# Side-chain requirements at a nanobody interface with ribosomal protein bS18

A methionine near the end of a helix marks the site studied here on small ribosomal subunit protein bS18 from Actinomycetes. In the starting nanobody (VHH), residues from CDR1 and CDR2 gathered around it.

Target sequence: MAPNPKGARKGVRTPRRKTNPLTARGITEVDWKDVTLLRTFISDRGKIRARRVTGLTGQQQRRVAVAIRNAREMALLPYPNSGRG

Starting nanobody sequence: QVQLVESGGGLVQAGGSLRLSCAASGFTISKGAAHWYRQAPGKEREWVAAISSDGGRTHYADSVKGRFTISRDNAKNTVYLQMNSLKPEDTAVYYCNVTRWPTPRDRPQYWGQGTQVTVSS

Predicted complex (target, then binder):
């Protein structure tokens, strides 16, 4: 397997977040139907973004992950795109 | 051509029951999740219920929990909404929506034409 070495230097495509977006917006409950919000926590490949990128607390990250799982099961958000749809 | 056709709406007294059907043609609903929405005159369309592709998971709006049941029969390519203990505020056009497996850039979905439900006191 040949990892893409220049891809490892992609610059700032995924900058670390400095602000907790749920707290900044006063969001205390994460709604699995809120596709617009939840999509911001998913990468271009459909993977849930790492907590270092999302800026969420551990508890918030877990709640978002559960909401995304529910949304995926209801066909509102994609599963990871690893060559399969 | 993909089509969704709702049926089963009508006029019913408060406390009564109706069963809505949403028959799909042109694709197999087992490859998609289904949702029911409703829209009363002068209001925005609201989500009512959802069921996963295999029927193993369901979700309901708080306003209908315990009264409505979403189900599916994949062999008949049909989704149902059993509505019990109907109230006048349930009066609306009910729409069936089937959403197929999305990608990060595309979420193919299909809507029915709607079926009217009117609940009189």
């Amino acid at each position: 397997m040949a990892p893409n070495p220049k891809g490892a230097r992609k610059g700032v495509r995924t900058p670390r977040r400095k602000t907790n977006p749920l707290t900044a917006r006063g969001i205390t409950e994460v709604d699995w139907k809120d596709v617009t919000l939840l999509r911001t926590f998913i990468s271009d490949r459909g993977k849930i973004r790492a907590r270092r990128v999302t800026g969420l607390t551990g508890q918030q990250q877990r709640r978002v992950a559960v909401a995304i799982r529910n949304a995926r099961e209801m066909a509102l958000l994609p599963y990871p795109n690893s060559g399969r749809g | 051509q993909v089509q969704l056709v709702e049926s089963g709406g009508g006029l019913v007294q408060a406390g009564g029951s109706l069963r809505l059907s949403c028959a799909a043609s042109g694709f197999t609903i087992s490859k998609g999740a289904a949702h029911w929405y409703r829209q009363a005159p002068g209001k925005e369309r609201e989500w009512v219920a959802a069921i996963s592709s295999d029927g193993g998971r369901t979700h309901y709006a708080d306003s209908v929990k315990g009264r409505f049941t979403i189900s599916r029969d994949n062999a008949k390519n049909t989704v149902y909404l059993q509505m019990n203990s109907l109230k006048p505020e349930d009066t609306a056009v009910y729409y069936c929506n089937v959403t197929r497996w999305p990608t990060p850039r595309d979420r193919p979905q299909y809507w029915g034409q709607g079926t009217q439900v009117t609940v009189s006191s």

The structures were predicted, and every binding outcome was inferred from them without measurement. Residues are numbered sequentially along each chain, not by an antibody scheme.

The methionine, target Met74, initially lay against binder Ala33, Ser52 and His59, while its backbone hydrogen-bonded to binder His35. Nearby, binder Arg57 formed a salt bridge with target Glu73, and framework Trp47 rested on target Trp32 and Lys33. CDR3 covered the target loop from Ala75 to Pro78. Each step applied an edit to the best design so far, called the parent.

## CDR3 and the target loops

The first step, R105Y, replaced a binder arginine that had no stable contact with the target. The variant ranked better and became the parent. Tyr105 only grazed target Asp44 and Arg45, but binder Trp101 now lay against target Ala75 and hydrogen-bonded to its backbone, while binder Pro102 left that loop. At target Met74, binder Ala50 took over from Ser52. The benefit was probably indirect, through a resettling of CDR3.

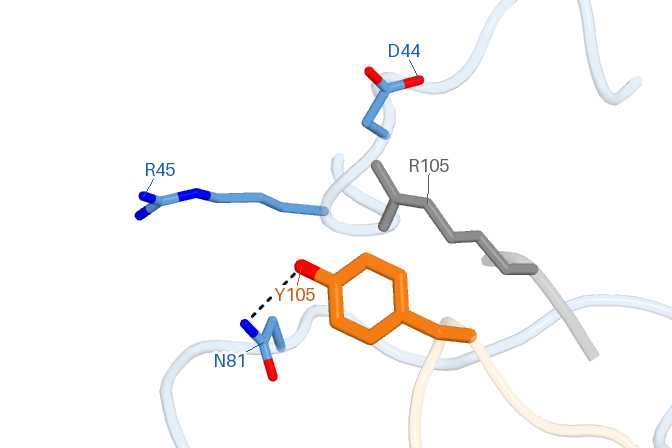
R105Y beside target Asp44, Arg45 and Asn81, with the old side chain gray, the new one orange and target residues blue. The close-ups each come from a single predicted structure, whose polar contacts are dashed; the text goes by what most predictions agree on, which may be fewer bonds.

P104Y exchanged a binder proline resting on target Pro78 and Asn81 for tyrosine. The result was a poorer predicted binder and was set aside. The pose shifted, bringing Tyr104 against target Ile42, Ser43 and Asp44, with its backbone hydrogen-bonded to Arg39. Binder Trp101 lost its hydrogen bond and its contacts with target Leu76 and Leu77, which may have outweighed the gains.

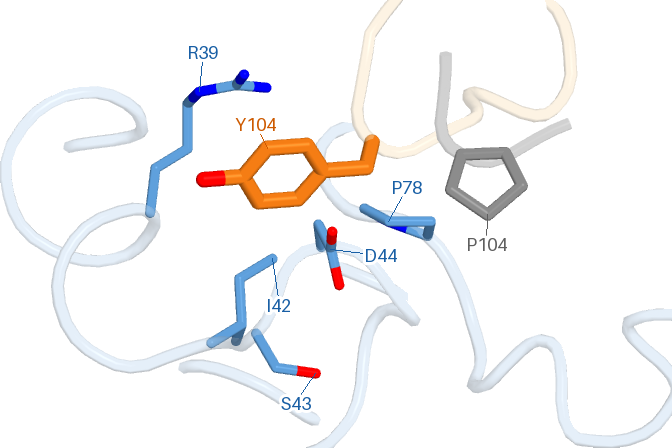
P104Y with target Arg39, Ile42, Ser43, Asp44 and Pro78, the old binder laid onto the new pose.

Binder Thr99, which touched target Ala75, was next changed by T99L. This edit was expected to hurt and was not kept. Leu99 still met Ala75, and binder His35 reached target Trp32, but binder Trp101 again lost its hydrogen bond and its contact with target Leu76. Leucine's branched shape may have nudged the tryptophan out of place.

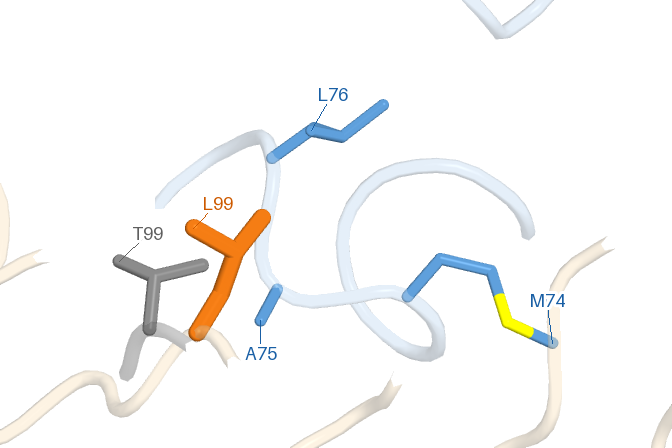
T99L beside target Met74, Ala75 and Leu76.

W101L replaced the binder tryptophan itself, which spanned target Ala75 to Pro78 and hydrogen-bonded to the Ala75 backbone. The variant ranked worse, so the parent stood. Leu101 found no lasting contact, and binder Arg107 also lost a hydrogen bond to Ala75. Binder Pro102 returned to the loop but apparently could not substitute for the broad indole ring.

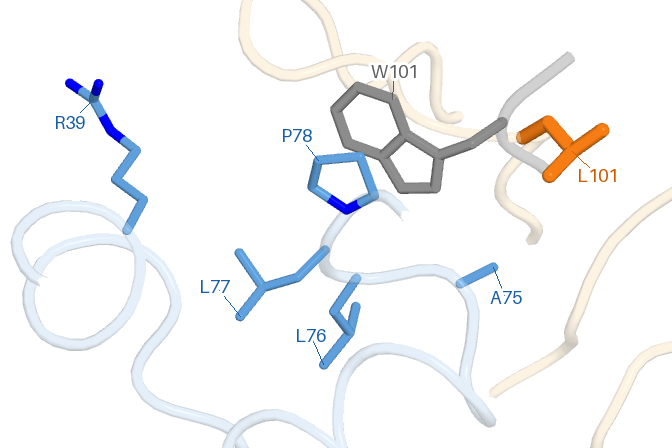
W101L with target Arg39 and the loop from Ala75 to Pro78.

## CDR1 and CDR2 at the helix end

In CDR1, H35W enlarged the histidine that hydrogen-bonded to the target Met74 backbone and touched Leu76. By the model, the variant was far less likely to bind, and it was discarded. No reliable pose emerged, which suggests that tryptophan was too bulky to preserve this close polar contact.

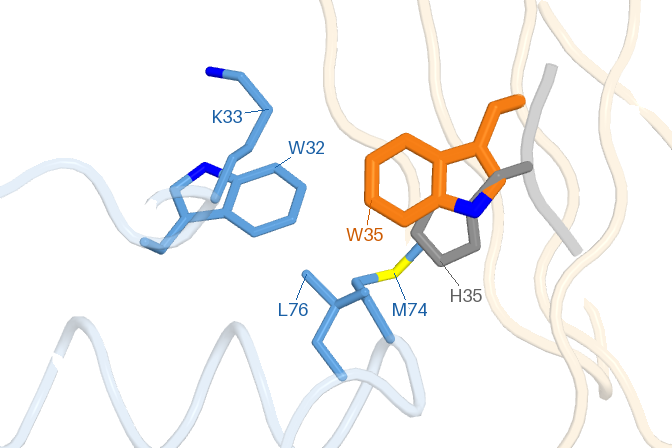
H35W among target Trp32, Lys33, Met74 and Leu76.

S52R lengthened a CDR2 serine that only brushed target Glu73 and Met74. The ranking hardly moved, and the parent was retained. Arg52 lay against Glu73 and formed a salt bridge with it. This may have added little because binder Arg57 already paired with that carboxylate.

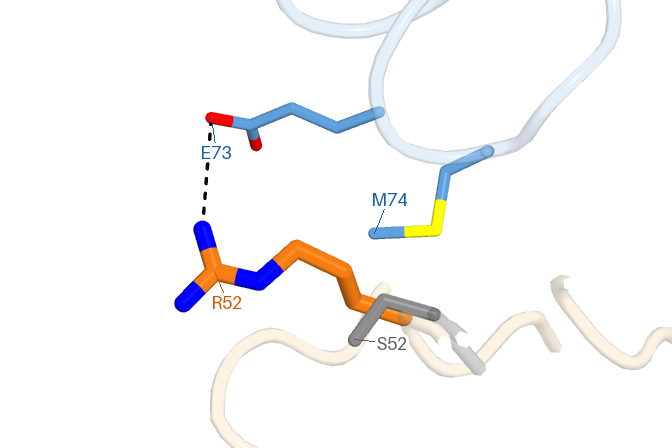
S52R next to target Glu73 and Met74.

## The CDR3 periphery

The next step, P108L, altered a binder proline with no persistent target contact. It was computed to be favorable and was carried forward. Leu108 likewise stayed off the target, and binder Arg107 lost its hydrogen bond to target Ala75. The contacts do not explain the gain, although removing proline's backbone constraint may have let CDR3 relax.

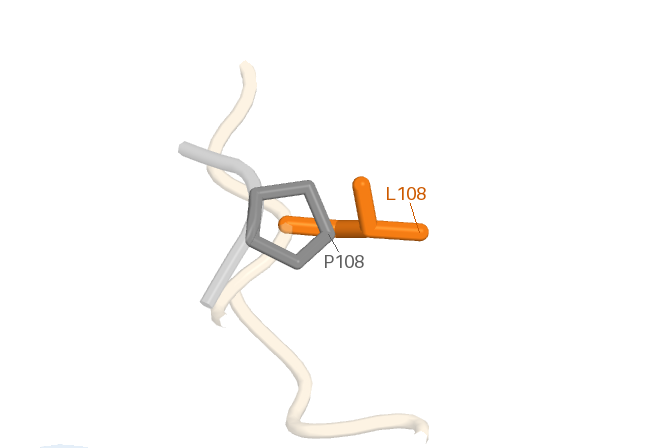
P108L, with no target residue close enough to be drawn.

Y105F removed the hydroxyl from binder Tyr105, which skimmed target Asp44 and Arg45. Predicted binding was essentially unchanged, and tyrosine stayed. Phe105 made only a glancing contact with Asp44, so the hydroxyl seemed to contribute little.

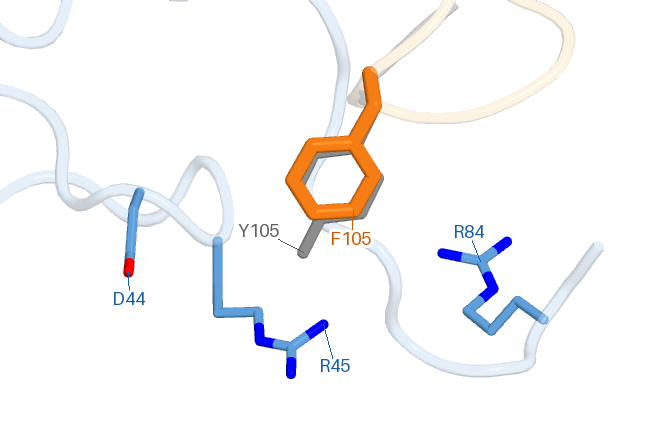
Y105F near target Asp44, Arg45 and Arg84.

## Around target Met74 and the adjoining loop

In CDR2, I51Y put an aromatic ring in place of an isoleucine that scarcely reached target Met74. The variant ranked far worse and was dropped. Tyr51 was just as marginal a contact, while binder Ala33 lost target Ala75, binder Ser52 settled on Met74, and binder Arg57 came near the like-charged target Arg69. Position 51 usually points into the nanobody core, so the ring may have distorted CDR2 from behind.

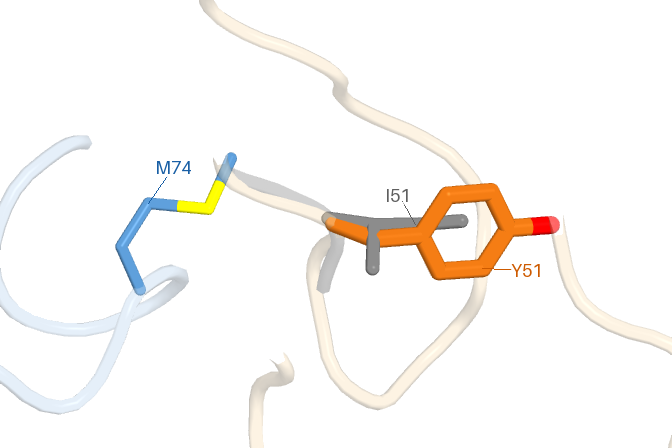
I51Y with target Met74.

W101V revisited the binder tryptophan, still lying along target Ala75 to Pro78 and bonded to the Ala75 backbone. The edit was computed to be unfavorable, and tryptophan was kept. Val101 touched the same residues but lacked the hydrogen bond, and binder Thr99 formed one to Ala75 instead. Together with the leucine result, this suggested that the indole's breadth and its hydrogen-bond donor were hard to replace.

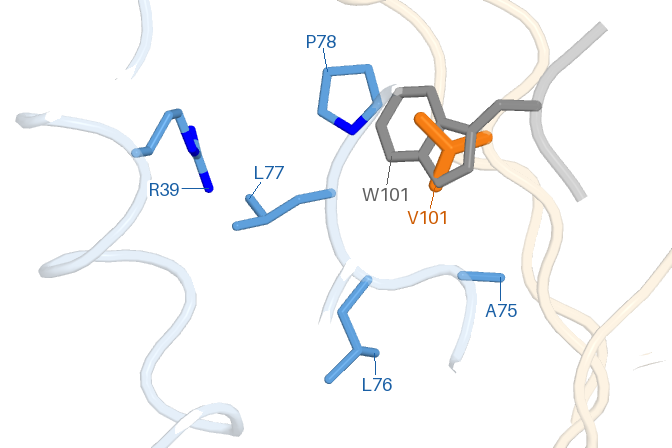
W101V against target Ala75 to Pro78, with Arg39 also drawn.

With S52Q, glutamine replaced the binder serine at the fringe of target Glu73 and Met74. The variant ranked about level with the parent and was not adopted. Gln52 leaned on Glu73, but added contact there again appeared to be worth little.

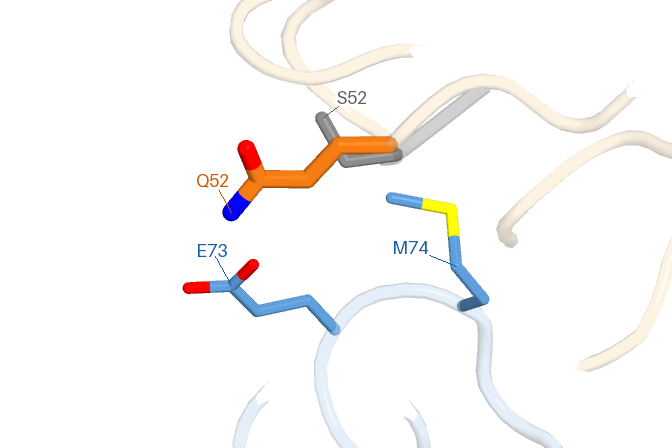
S52Q beside target Glu73 and Met74.

S52E placed a carboxylate at the same binder position, where serine lightly touched target Glu73 and Met74. This gave a far poorer predicted binder, which was rejected. The complex could not be modelled with confidence. Because the similarly sized glutamine and the larger arginine were tolerated, repulsion from Glu73 was a likelier cause than bulk.

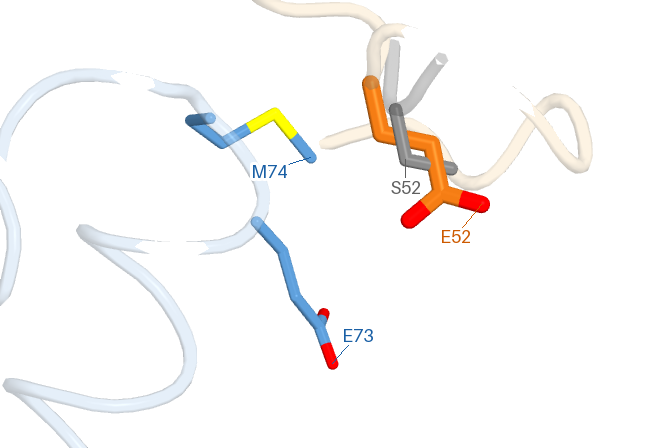
S52E with target Glu73 and Met74.

A33L enlarged the CDR1 alanine that sat against target Met74 and Ala75. The edit was expected to hurt greatly and was not retained. The variant had no dependable placement on the target, probably because the space held a methyl group but not a leucine side chain.

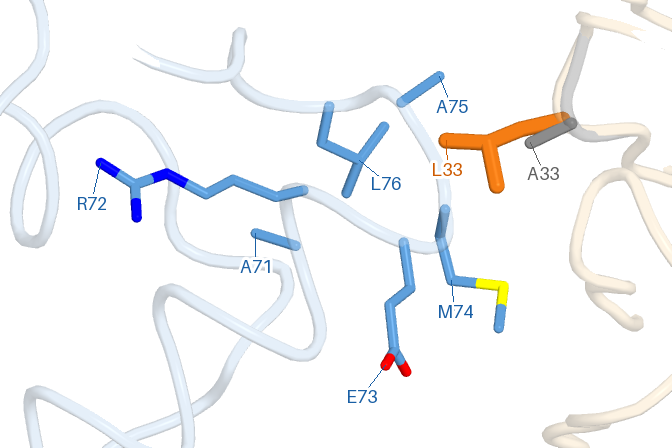
A33L laid onto the parent's pose, with target Ala71 to Leu76.

I51P introduced proline at binder Ile51, whose contact with target Met74 was faint. The variant was less likely to bind, by the model, and isoleucine remained. Pro51 hardly met Met74 either, and the pose moved. Binder Ser53 gained hydrogen bonding to the target Glu73 backbone, but binder Ala33 and Ala50 came away from Met74. As with tyrosine, the cost may have come from disturbing the strand that supports CDR2.

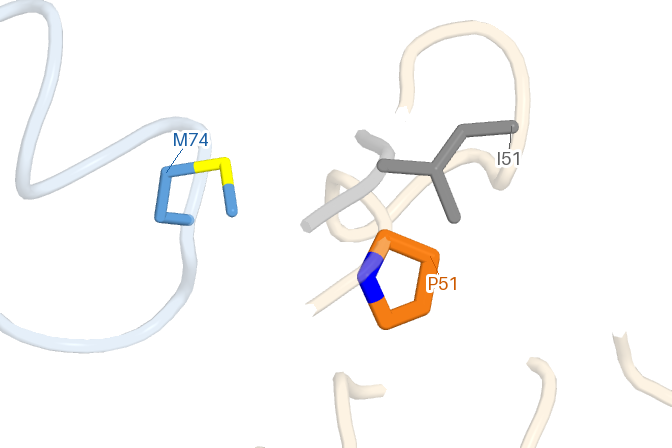
I51P near target Met74.

## CDR3 and CDR1 along the target's C-terminal stretch

P104Y was applied again, now in the parent carrying Leu108, where binder Pro104 touched target Pro78 and Ser82. The variant was a better predicted binder and became the parent. Tyr104 nestled against target Arg45, Gly46, Pro78, Tyr79 and Pro80, and its backbone hydrogen-bonded to Ser82. Aromatic rings stack well on prolines, which may suit this patch. Only P108L distinguished this background from the one in which P104Y ranked worse, so it plausibly let CDR3 seat the ring without displacing the nanobody.

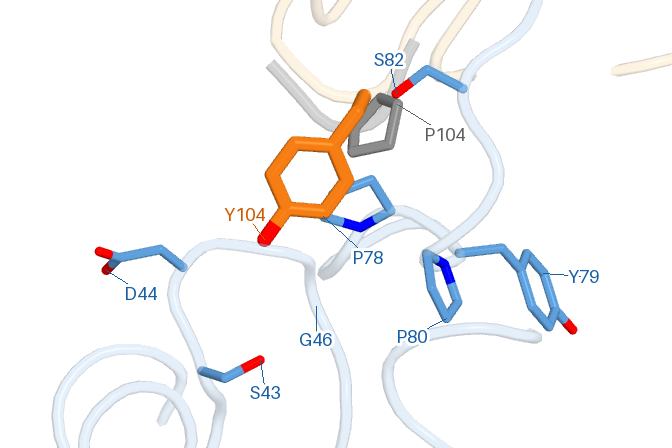
P104Y with target Ser43, Asp44, Gly46, Pro78, Tyr79, Pro80 and Ser82.

T99K substituted lysine for the binder threonine resting on target Ala75. The edit was computed to be roughly neutral, leaving the parent unchanged. Lys99 contacted both Ala75 and Leu76. Its flexible, unbranched chain may have fitted more easily than leucine, although the two were tried in different parents.

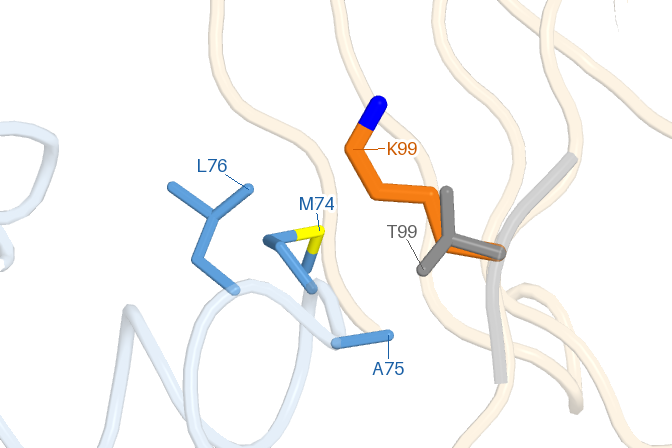
T99K alongside target Met74, Ala75 and Leu76.

A33L was then repeated in the current parent, where binder Ala33 lay against target Met74. It again ranked far worse and was discarded. No trustworthy pose was obtained, suggesting that the changes in CDR3 had made no more room here.

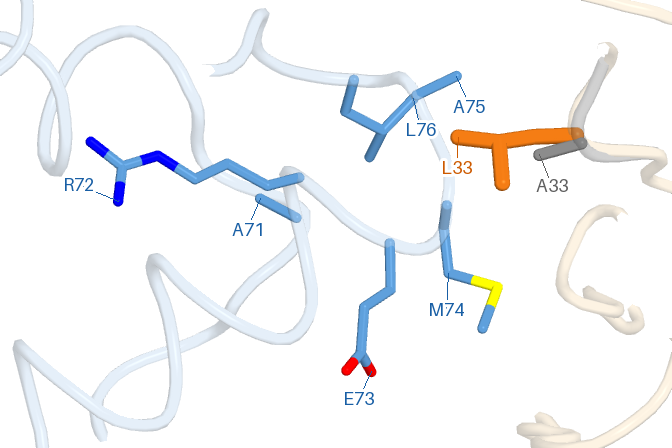
A33L superimposed on the parent's pose, beside target Ala71 to Leu76.

Y104Q replaced the binder tyrosine that bridged target Arg45 and Gly46 to the Pro78 to Pro80 segment and bonded to Ser82. The variant was about as likely to bind, by the model, and tyrosine was retained. Gln104 touched target Pro78, Pro80 and Asn81 and hydrogen-bonded to the Asn81 backbone. This polar contact may have offset the smaller contact surface, so an aromatic ring did not appear essential.

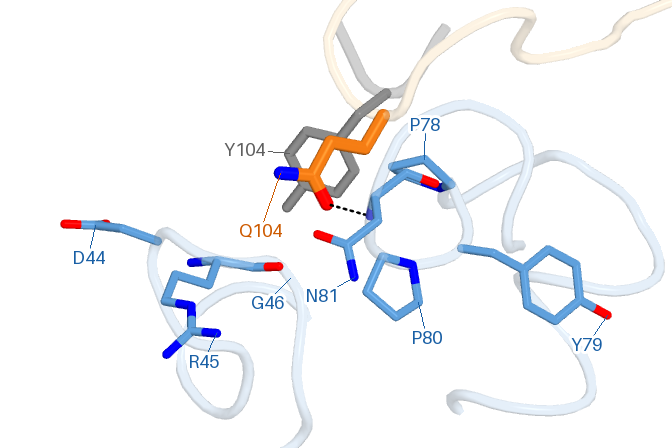
Y104Q with target Asp44 to Gly46 and Pro78 to Asn81.

## The interface as a whole

The best design combined R105Y, P108L and P104Y. It ranked far better than the starting nanobody, and its interface was predicted with confidence.

Final nanobody sequence: QVQLVESGGGLVQAGGSLRLSCAASGFTISKGAAHWYRQAPGKEREWVAAISSDGGRTHYADSVKGRFTISRDNAKNTVYLQMNSLKPEDTAVYYCNVTRWPTYYDRLQYWGQGTQVTVSS

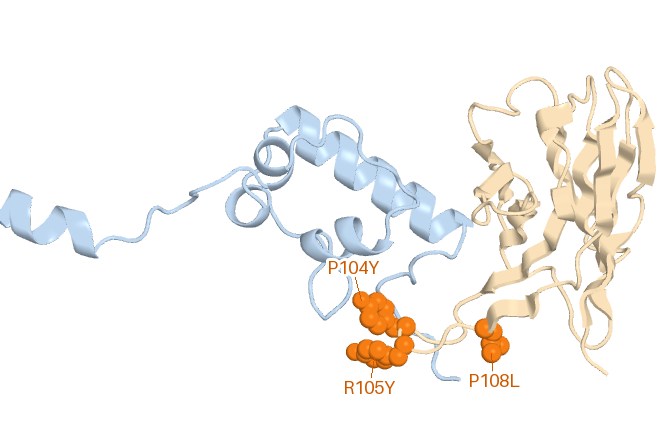
The final complex, with the target pale blue, the binder pale orange and side chains that differ from the start as orange spheres.

The predictions favored a close fit around target Met74, provided by small binder residues at Ala33 and Ala50, a backbone hydrogen bond from His35, and the ring of His59. Binder Trp47 on target Trp32 and Lys33, and binder Arg57 paired with target Glu73, flanked this center, although neither was edited.

Along the target loop from Ala75 to Pro80, the preferred binder residues were tryptophan at 101, threonine or lysine at 99, and tyrosine or glutamine at 104. Tyr104 was favorable only once leucine had replaced Pro108. Either tyrosine or phenylalanine served at 105, despite little direct contact.

The predictions most strongly disfavored added bulk at binder positions 33, 35 and 51 and a negative charge at 52, facing target Glu73. They also argued against proline at 51, leucine at 99 and smaller aliphatic side chains in place of Trp101.